# Tuning a minibinder against a DUF438 domain

The target is a bacterial DUF438 domain-containing protein: MSEFIDNEGRIILPTGSLSVSELVSLLNTIPIEVTFVDAQDTVRYFSQAKDRVFTRTRAIIGRKVQQCHPPASVPLVQKILDDFRSGARDSAAFWITHKQKFVHIEYFALRNEQGGYLGTLEVTQDLTERKKLEGERRLDGP

The starting design is a 71-residue minibinder: MTKEELQRIADKFKRIVDNEGDEAFREFYNSPEGQEFMKSIEEYVKAGELTDDEVLNLLAELFAYSFDFSN

Modelled complex:
């Protein structure tokens, strides 16, 4: 029996457990778009968030991330990945206006408990409406 | 192409995707002007004449579409 899977097929985590169905729904419900590239620079996963800012297709799964970028940007992509792998850097971010939305894009190096590089997580958020929030608001309303 | 001209083309990429959508953006990327833009940036990068921030600024829309740019 796997030390990471319980008798019910749930993924055992440090603070609890999730079924695969629960994990999929969780990742697709949070209001962010994620893409994961493993330590060998291979694209392994992307979430299917509702109303994605950037279209993704399963065709990218199994490709090297460098093959998914325009040639002129590959040196920058490679430098970021190398910095993450070496530990010189743990994140990188930028933001743009895209189709009249404020889009924030952040990359995170993912590491195991020993500090070993596991890969890179891309997090994309449409922050257009959240930037407009002011004051405090309660859940009860009309 | 000069850095000023590169910025004008980068702004054109943004206007195209904002007003005409993803297909028009991809078509412009594949046009002679779009390809010359990419080649010119590549040459500046090889010469060490653009900082990482300058590359990101010029390629922001293309970098954000980090998939499906091969052929």
């Amino acid at each position: 029996m796997s030390e990471f899977i319980d008798n019910e097929g749930r993924i055992i985590l440090p603070t609890g457990s999730l079924s695969v169905s629960e994990l999929v729904s969780l990742l697709n419900t949070i209001p962010i778009e994620v893409t994961f590239v493993d330590a060998q620079d291979t694209v392994r996963y992307f979430s299917q968030a509702k109303d994605r800012v950037f279209t993704r297709t399963r065709a990218i799964i199994g490709r090297k991330v460098q093959q998914c970028h325009p040639p002129a940007s590959v040196p920058l992509v490679q430098k970021i990945l190398d910095d993450f792998r070496s530990g010189a850097r743990d994140s990188a971010a930028f933001w743009i206006t895209h189709k009249q939305k404020f889009v924030h894009i952040e990359y995170f190096a993912l590491r195991n408990e020993q500090g070993g590089y596991l890969g890179t997580l891309e997090v994309t958020q449409d922050l257009t409406e959240r930037k407009k929030l002011e004051g405090e608001r309660r859940l009860d309303g009309p | 192409m000069t850095k000023e001209e590169l910025q004008r083309i980068a702004d054109k990429f943004k206007r195209i995707v904002d007003n005409e959508g993803d297909e028009a953006f991809r078509e412009f990327y594949n046009s002679p002007e779009g390809q010359e833009f990419m080649k010119s940036i590549e040459e500046y990068v090889k010469a060490g004449e653009l900082t990482d921030d300058e590359v990101l600024n010029l390629l922001a829309e293309l970098f954000a579409y980090s998939f499906d740019f091969s052929n």

The site includes the target's Pro70 loop, a helical stretch from Pro71, and a strand carrying Phe94, Ile96 and His98, with Phe54 nearby. The binder meets it mainly with helices 3 and 4. All structures and binding effects here are computed predictions, not laboratory measurements.

Each variant makes several swaps in the working design, the best so far, so explanations for individual swaps are inferences.

## Helix 4 and the tail

For binding, D52G, Y65Q and F69L together are predicted to be inconsequential. Gly52 gives up a salt bridge to target Lys79, and Leu69 only grazes target Pro70. Gln65 still lies against the target's Phe54 and His98, suggesting that this spot can do without a ring. The starting design stays.

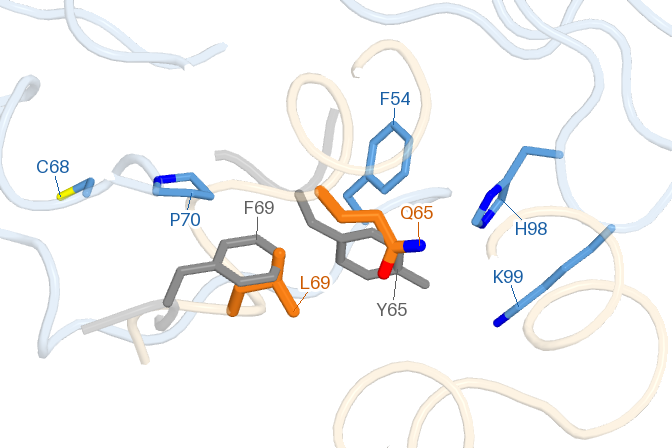
Y65Q and F69L near target Phe54, Pro70 and His98, with old side chains gray, new ones orange and target residues blue. Each close-up shows one of several predicted models, with close polar atoms joined by dashes; the discussion ignores those that don't recur across predictions.

With L56M, A60I and L62I, the predicted binding outlook is likely neutral. Met56 adds target Leu76, and Ile60 settles against target Phe94 and Ile96, but binder Phe69 leaves target Pro70. The extra hydrophobic bulk seems merely tolerated and is not kept.

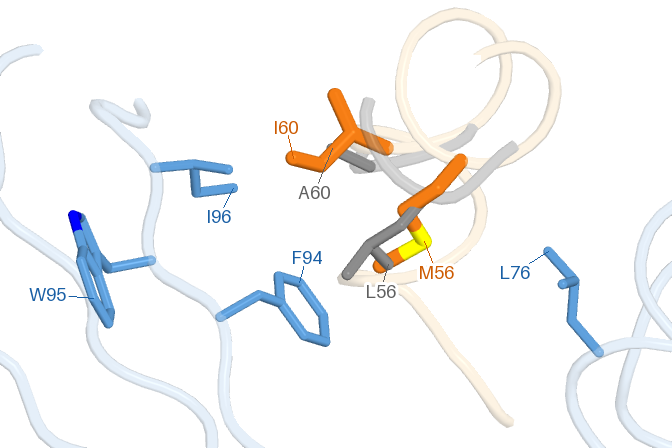
L56M and A60I beside target Leu76, Phe94 and Ile96.

The Y29F, L62P, F67Y variant is predicted to bind far less strongly than the working design, and no reliable complex emerges. Leu62 had rested on target Pro70. Proline, lacking a backbone NH, could disrupt helix 4 and is the natural suspect.

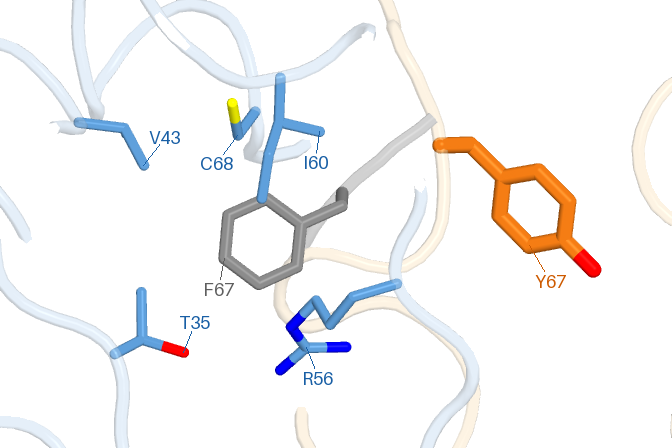
F67Y near target Arg56, Ile60 and Cys68.

With D52Y, L62N and F63Y, modelled affinity probably sinks far below the working design's, again without a dependable placement. Binder Phe63 had filled a largely nonpolar pocket lined by the target's His69, Ser73, Val77, Phe94 and Tyr107. Burying a hydroxyl there may be costly, as may putting polar Asn62 beside target Pro70.

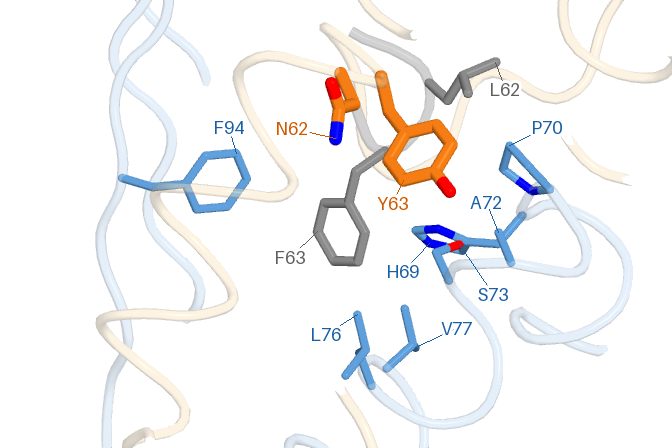
F63Y and L62N near target His69, Pro70, Val77 and Phe94.

## Around the target's Pro71 and Ala72

The combination of M38D, E42Q and D68E is predicted to be highly beneficial. Where Met38 only leaned on the target's Pro70 and Ala72, Asp38 meets Pro71 and hydrogen-bonds to the Ala72 backbone. A short carboxylate suits the exposed NH groups at the start of a helix. Gln42 also reaches target Pro71, and Glu68 forms a salt bridge with target Arg63. All three swaps enter the working design.

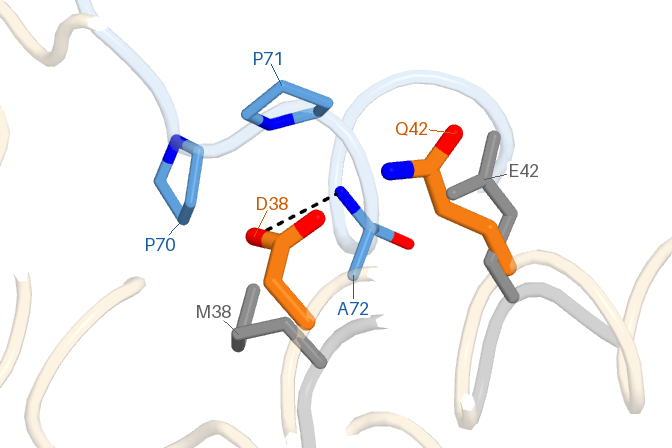
M38D and E42Q beside target Pro70, Pro71 and Ala72.

For Y29L, A64H and Y65F, the computed outlook is likely negative. His64 adds hydrogen bonds to the target's Arg56 and Tyr107. However, Leu29 loses target Pro70, and Phe65 loses target Phe54 and His98. The larger side chain at 64 may displace its neighbor.

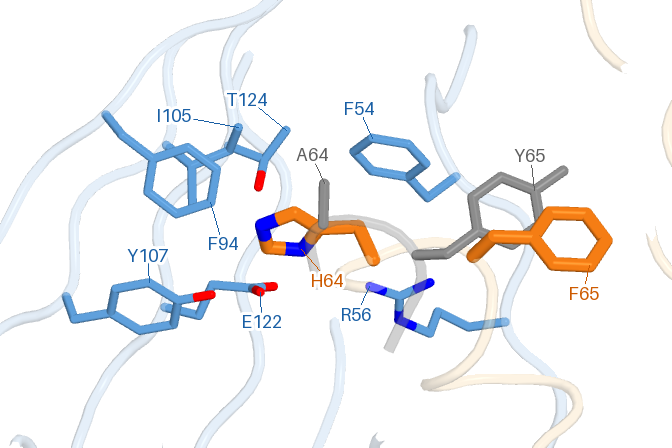
A64H and Y65F near target Phe54, Arg56 and Tyr107.

The D38N, L59Q, Y65V variant is expected to bind much more weakly than the working design. Uncharged Asn38 loses the hydrogen bond to target Ala72. Gln59 trades leucine's packing on the target's Ala72 and Ser73 for a hydrogen bond to Ser73, apparently a poor exchange, and Val65 falls short of target His98.

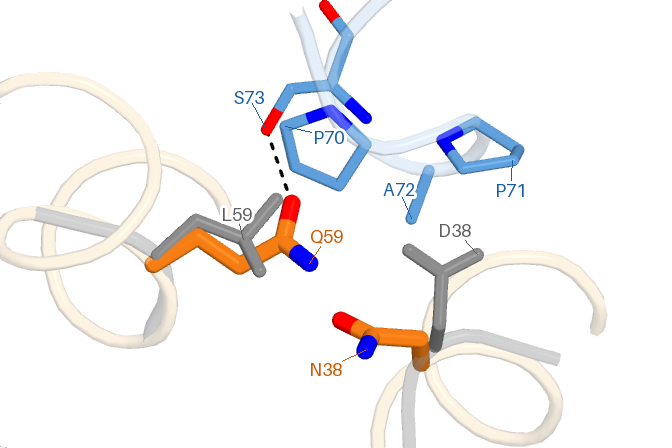
L59Q and D38N around target Pro70, Ala72 and Ser73.

## The polar rim and the hydrophobic center

With D22N, D52V and S66A, predicted affinity probably drops below the working design's. Asn22 reduces a salt bridge with target Lys99 to a hydrogen bond, Val52 cannot pair with the charge on target Lys79, and Ala66 loses serine's hydrogen bond to target His69. These polar losses may add up.

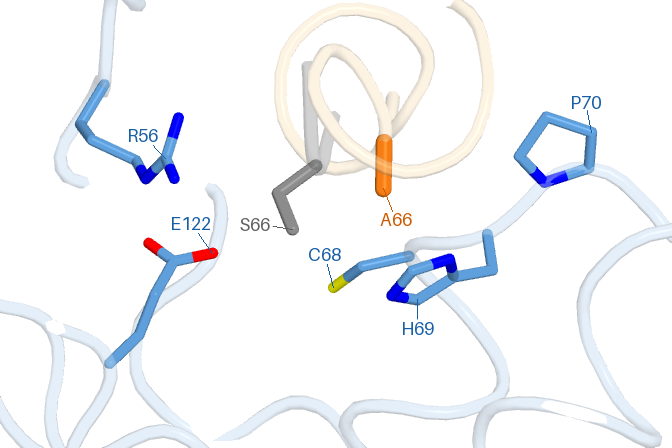
S66A near target Cys68, His69 and Pro70.

Together, D52I, F63Q and A64I are computed to do binding serious harm. Ile52 drops the salt bridge to target Lys79, while polar Gln63 keeps only target Phe94 from the pocket. Ile64 reaches target Ile96, but binder Leu56 and Tyr65 each lose an aromatic partner, perhaps through crowding.

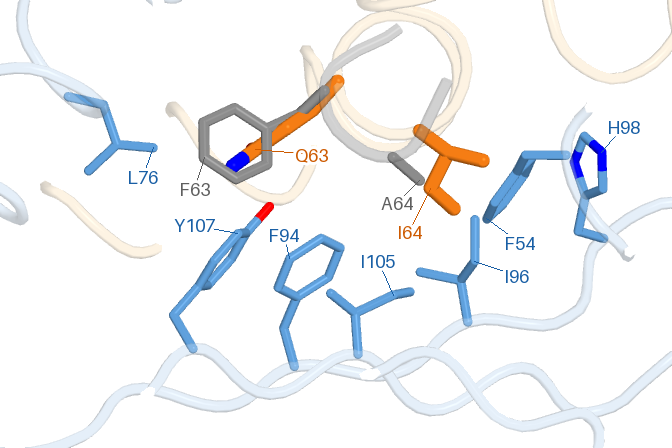
F63Q and A64I near target Phe54, Phe94 and Ile96.

## Helix 3 and the target's His98 strand

The modelled outlook for D38Y, E61Q and L62F is likely negative. Gln61 gains a hydrogen bond to the backbone of target Thr97, but binder Lys14 loses its own. Phe62 hardly engages target Pro70, much like the leucine before it. Tyr38 rests on that proline and abandons the bond to target Ala72, a plausible cost.

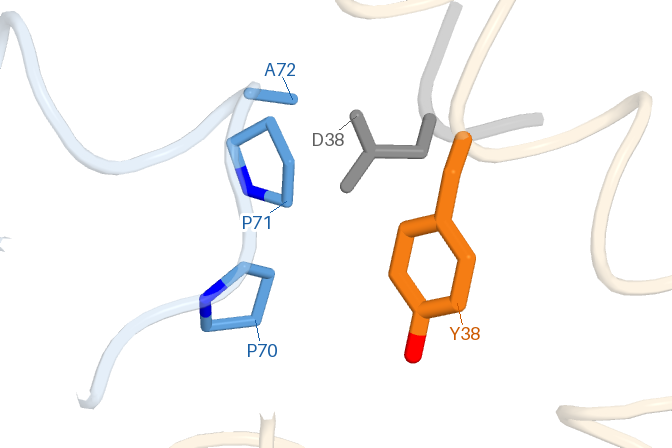
D38Y beside target Pro70, Pro71 and Ala72.

The D38L, E68D, F69I variant is predicted to bind far more weakly than the working design. Leu38 touches target Ala72, but its side chain cannot hydrogen-bond. The shorter Asp68 loses target Arg63, and Ile69 gives up most of phenylalanine's hold on the target's Pro70 loop.

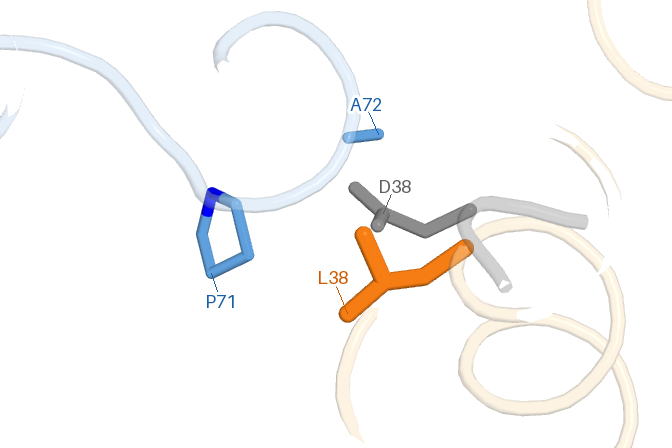
D38L beside target Pro71 and Ala72, with the old binder laid onto the new pose.

With R26K, E61Y and S70L, computed affinity probably rises above the working design's. Glu61 had hydrogen-bonded to target His98. Tyr61 lies along the target's Ile96, Thr97 and His98 and bonds to the Thr97 backbone, offering both a broad ring and a polar tip. Leu70 newly meets target Pro70, while Lys26, like the arginine, has no lasting contact. All three are carried forward.

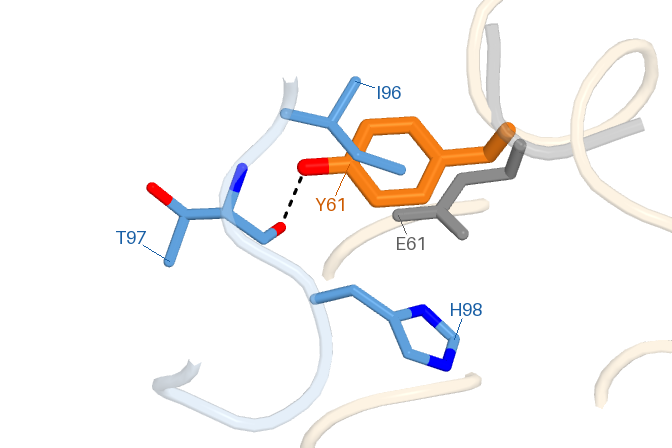
E61Y against target Ile96, Thr97 and His98.

## Helix 4 along the target's Phe94 and Leu76

Combining K14R, D38E and F63Y is predicted to be very harmful. Arg14 loses the backbone bond to target Thr97, although Glu38 preserves the one to target Ala72. Tyr63 keeps target Phe94 but leaves His69, Val77 and Tyr107, consistent with a pocket that resists polar groups.

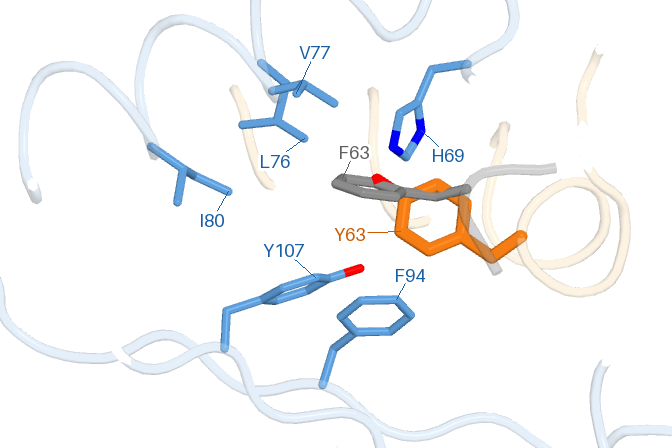
F63Y near target His69, Val77, Phe94 and Tyr107.

For D52E, V55Q and F63L, the predicted outlook is likely positive. Glu52 shifts the salt bridge from target Lys79 to Arg89, despite approaching the like charge of target Asp83. Gln55 loosens from target Leu76 as binder Leu56 picks it up. Leu63 retains only target Phe94, just as Gln63 and Tyr63 did, so contacts alone do not explain the gain. Staying nonpolar may be what matters. This becomes the working design.

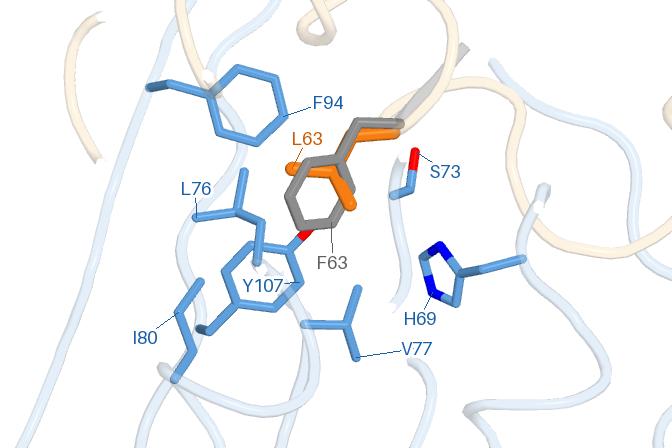
F63L near target Leu76, Val77 and Phe94.

The Q42M, L59D, F69H variant is expected to bind far less strongly than the working design, with no trustworthy arrangement of the two proteins. Asp59 would bring a charge to where leucine covered target Ala72, probably an expensive burial. Met42 replaces a glutamine touching the target's Pro71 and Ala72, while binder Phe69 had no stable contact to lose.

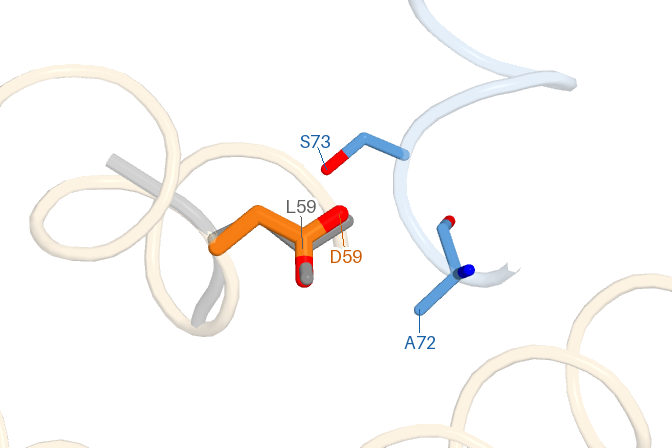
L59D near target Ala72 and Ser73, with the variant laid onto the earlier design's pose.

With K14R, E52K and A64V, predicted affinity probably falls well below the working design's. Arg14 again misses target Thr97. Lys52 loses the salt bridge to target Arg89 and sits against the positive Lys79. Val64 touches more of the target's strands, but binder Tyr65 loses target Phe54 and His98, again suggesting crowding.

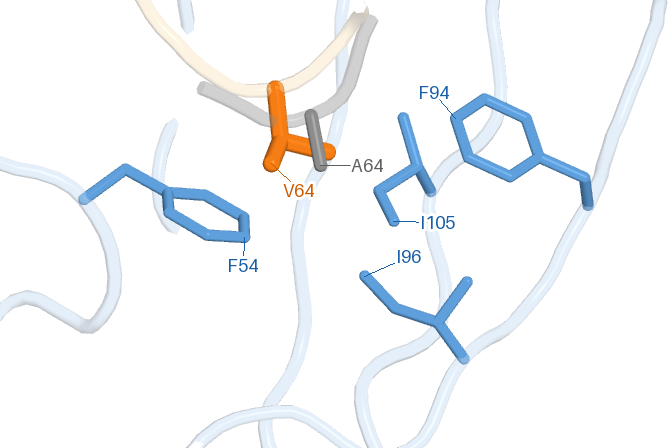
A64V among target Phe54, Phe94, Ile96 and Ile105.

## What this target wants

The best design carries R26K, M38D, E42Q, D52E, V55Q, E61Y, F63L, D68E and S70L. It is predicted to bind far better than the start, with a confidently modelled interface: MTKEELQRIADKFKRIVDNEGDEAFKEFYNSPEGQEFDKSIQEYVKAGELTEDEQLNLLAYLLAYSFEFLN

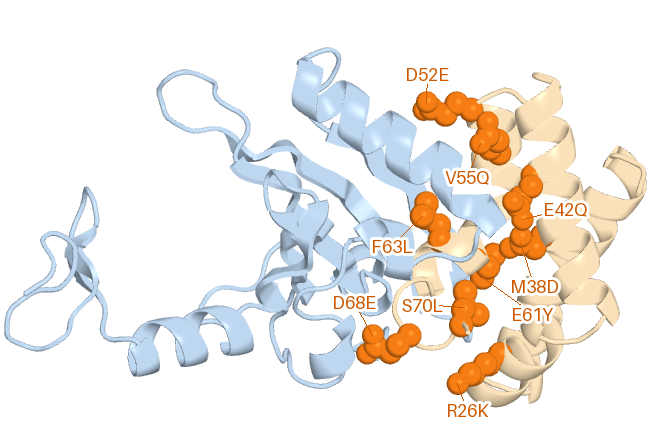
The final complex, with the target pale blue, the binder pale orange and side chains that differ from the start as orange spheres.

The predictions favor a hydrophobic center on the binder: Leu56 and Leu63 against target Phe94, Leu59 over target Ala72, and a small Ala64 beside target Phe54. Every variant with a polar residue at 59 or 63, or a larger one at 64, fares worse. Position 62 seems to prefer leucine or isoleucine.

Around that center, they favor binder Asp38 and Gln42 at the target's Pro71 and Ala72, with Tyr61 and Lys14 bonding to the target's Thr97 backbone. Tyr65 covers target Phe54 and His98, though glutamine appears tolerated there. Acidic residues suit binder positions 22 and 52, facing target Lys99 and Arg89, although a variant with Gly52 holds level.

The modelled results argue against replacing Asp38, placing arginine at 14 or lysine at 52, and putting proline in helix 4. Since no swap is tested alone, the patterns that recur across variants deserve the most weight.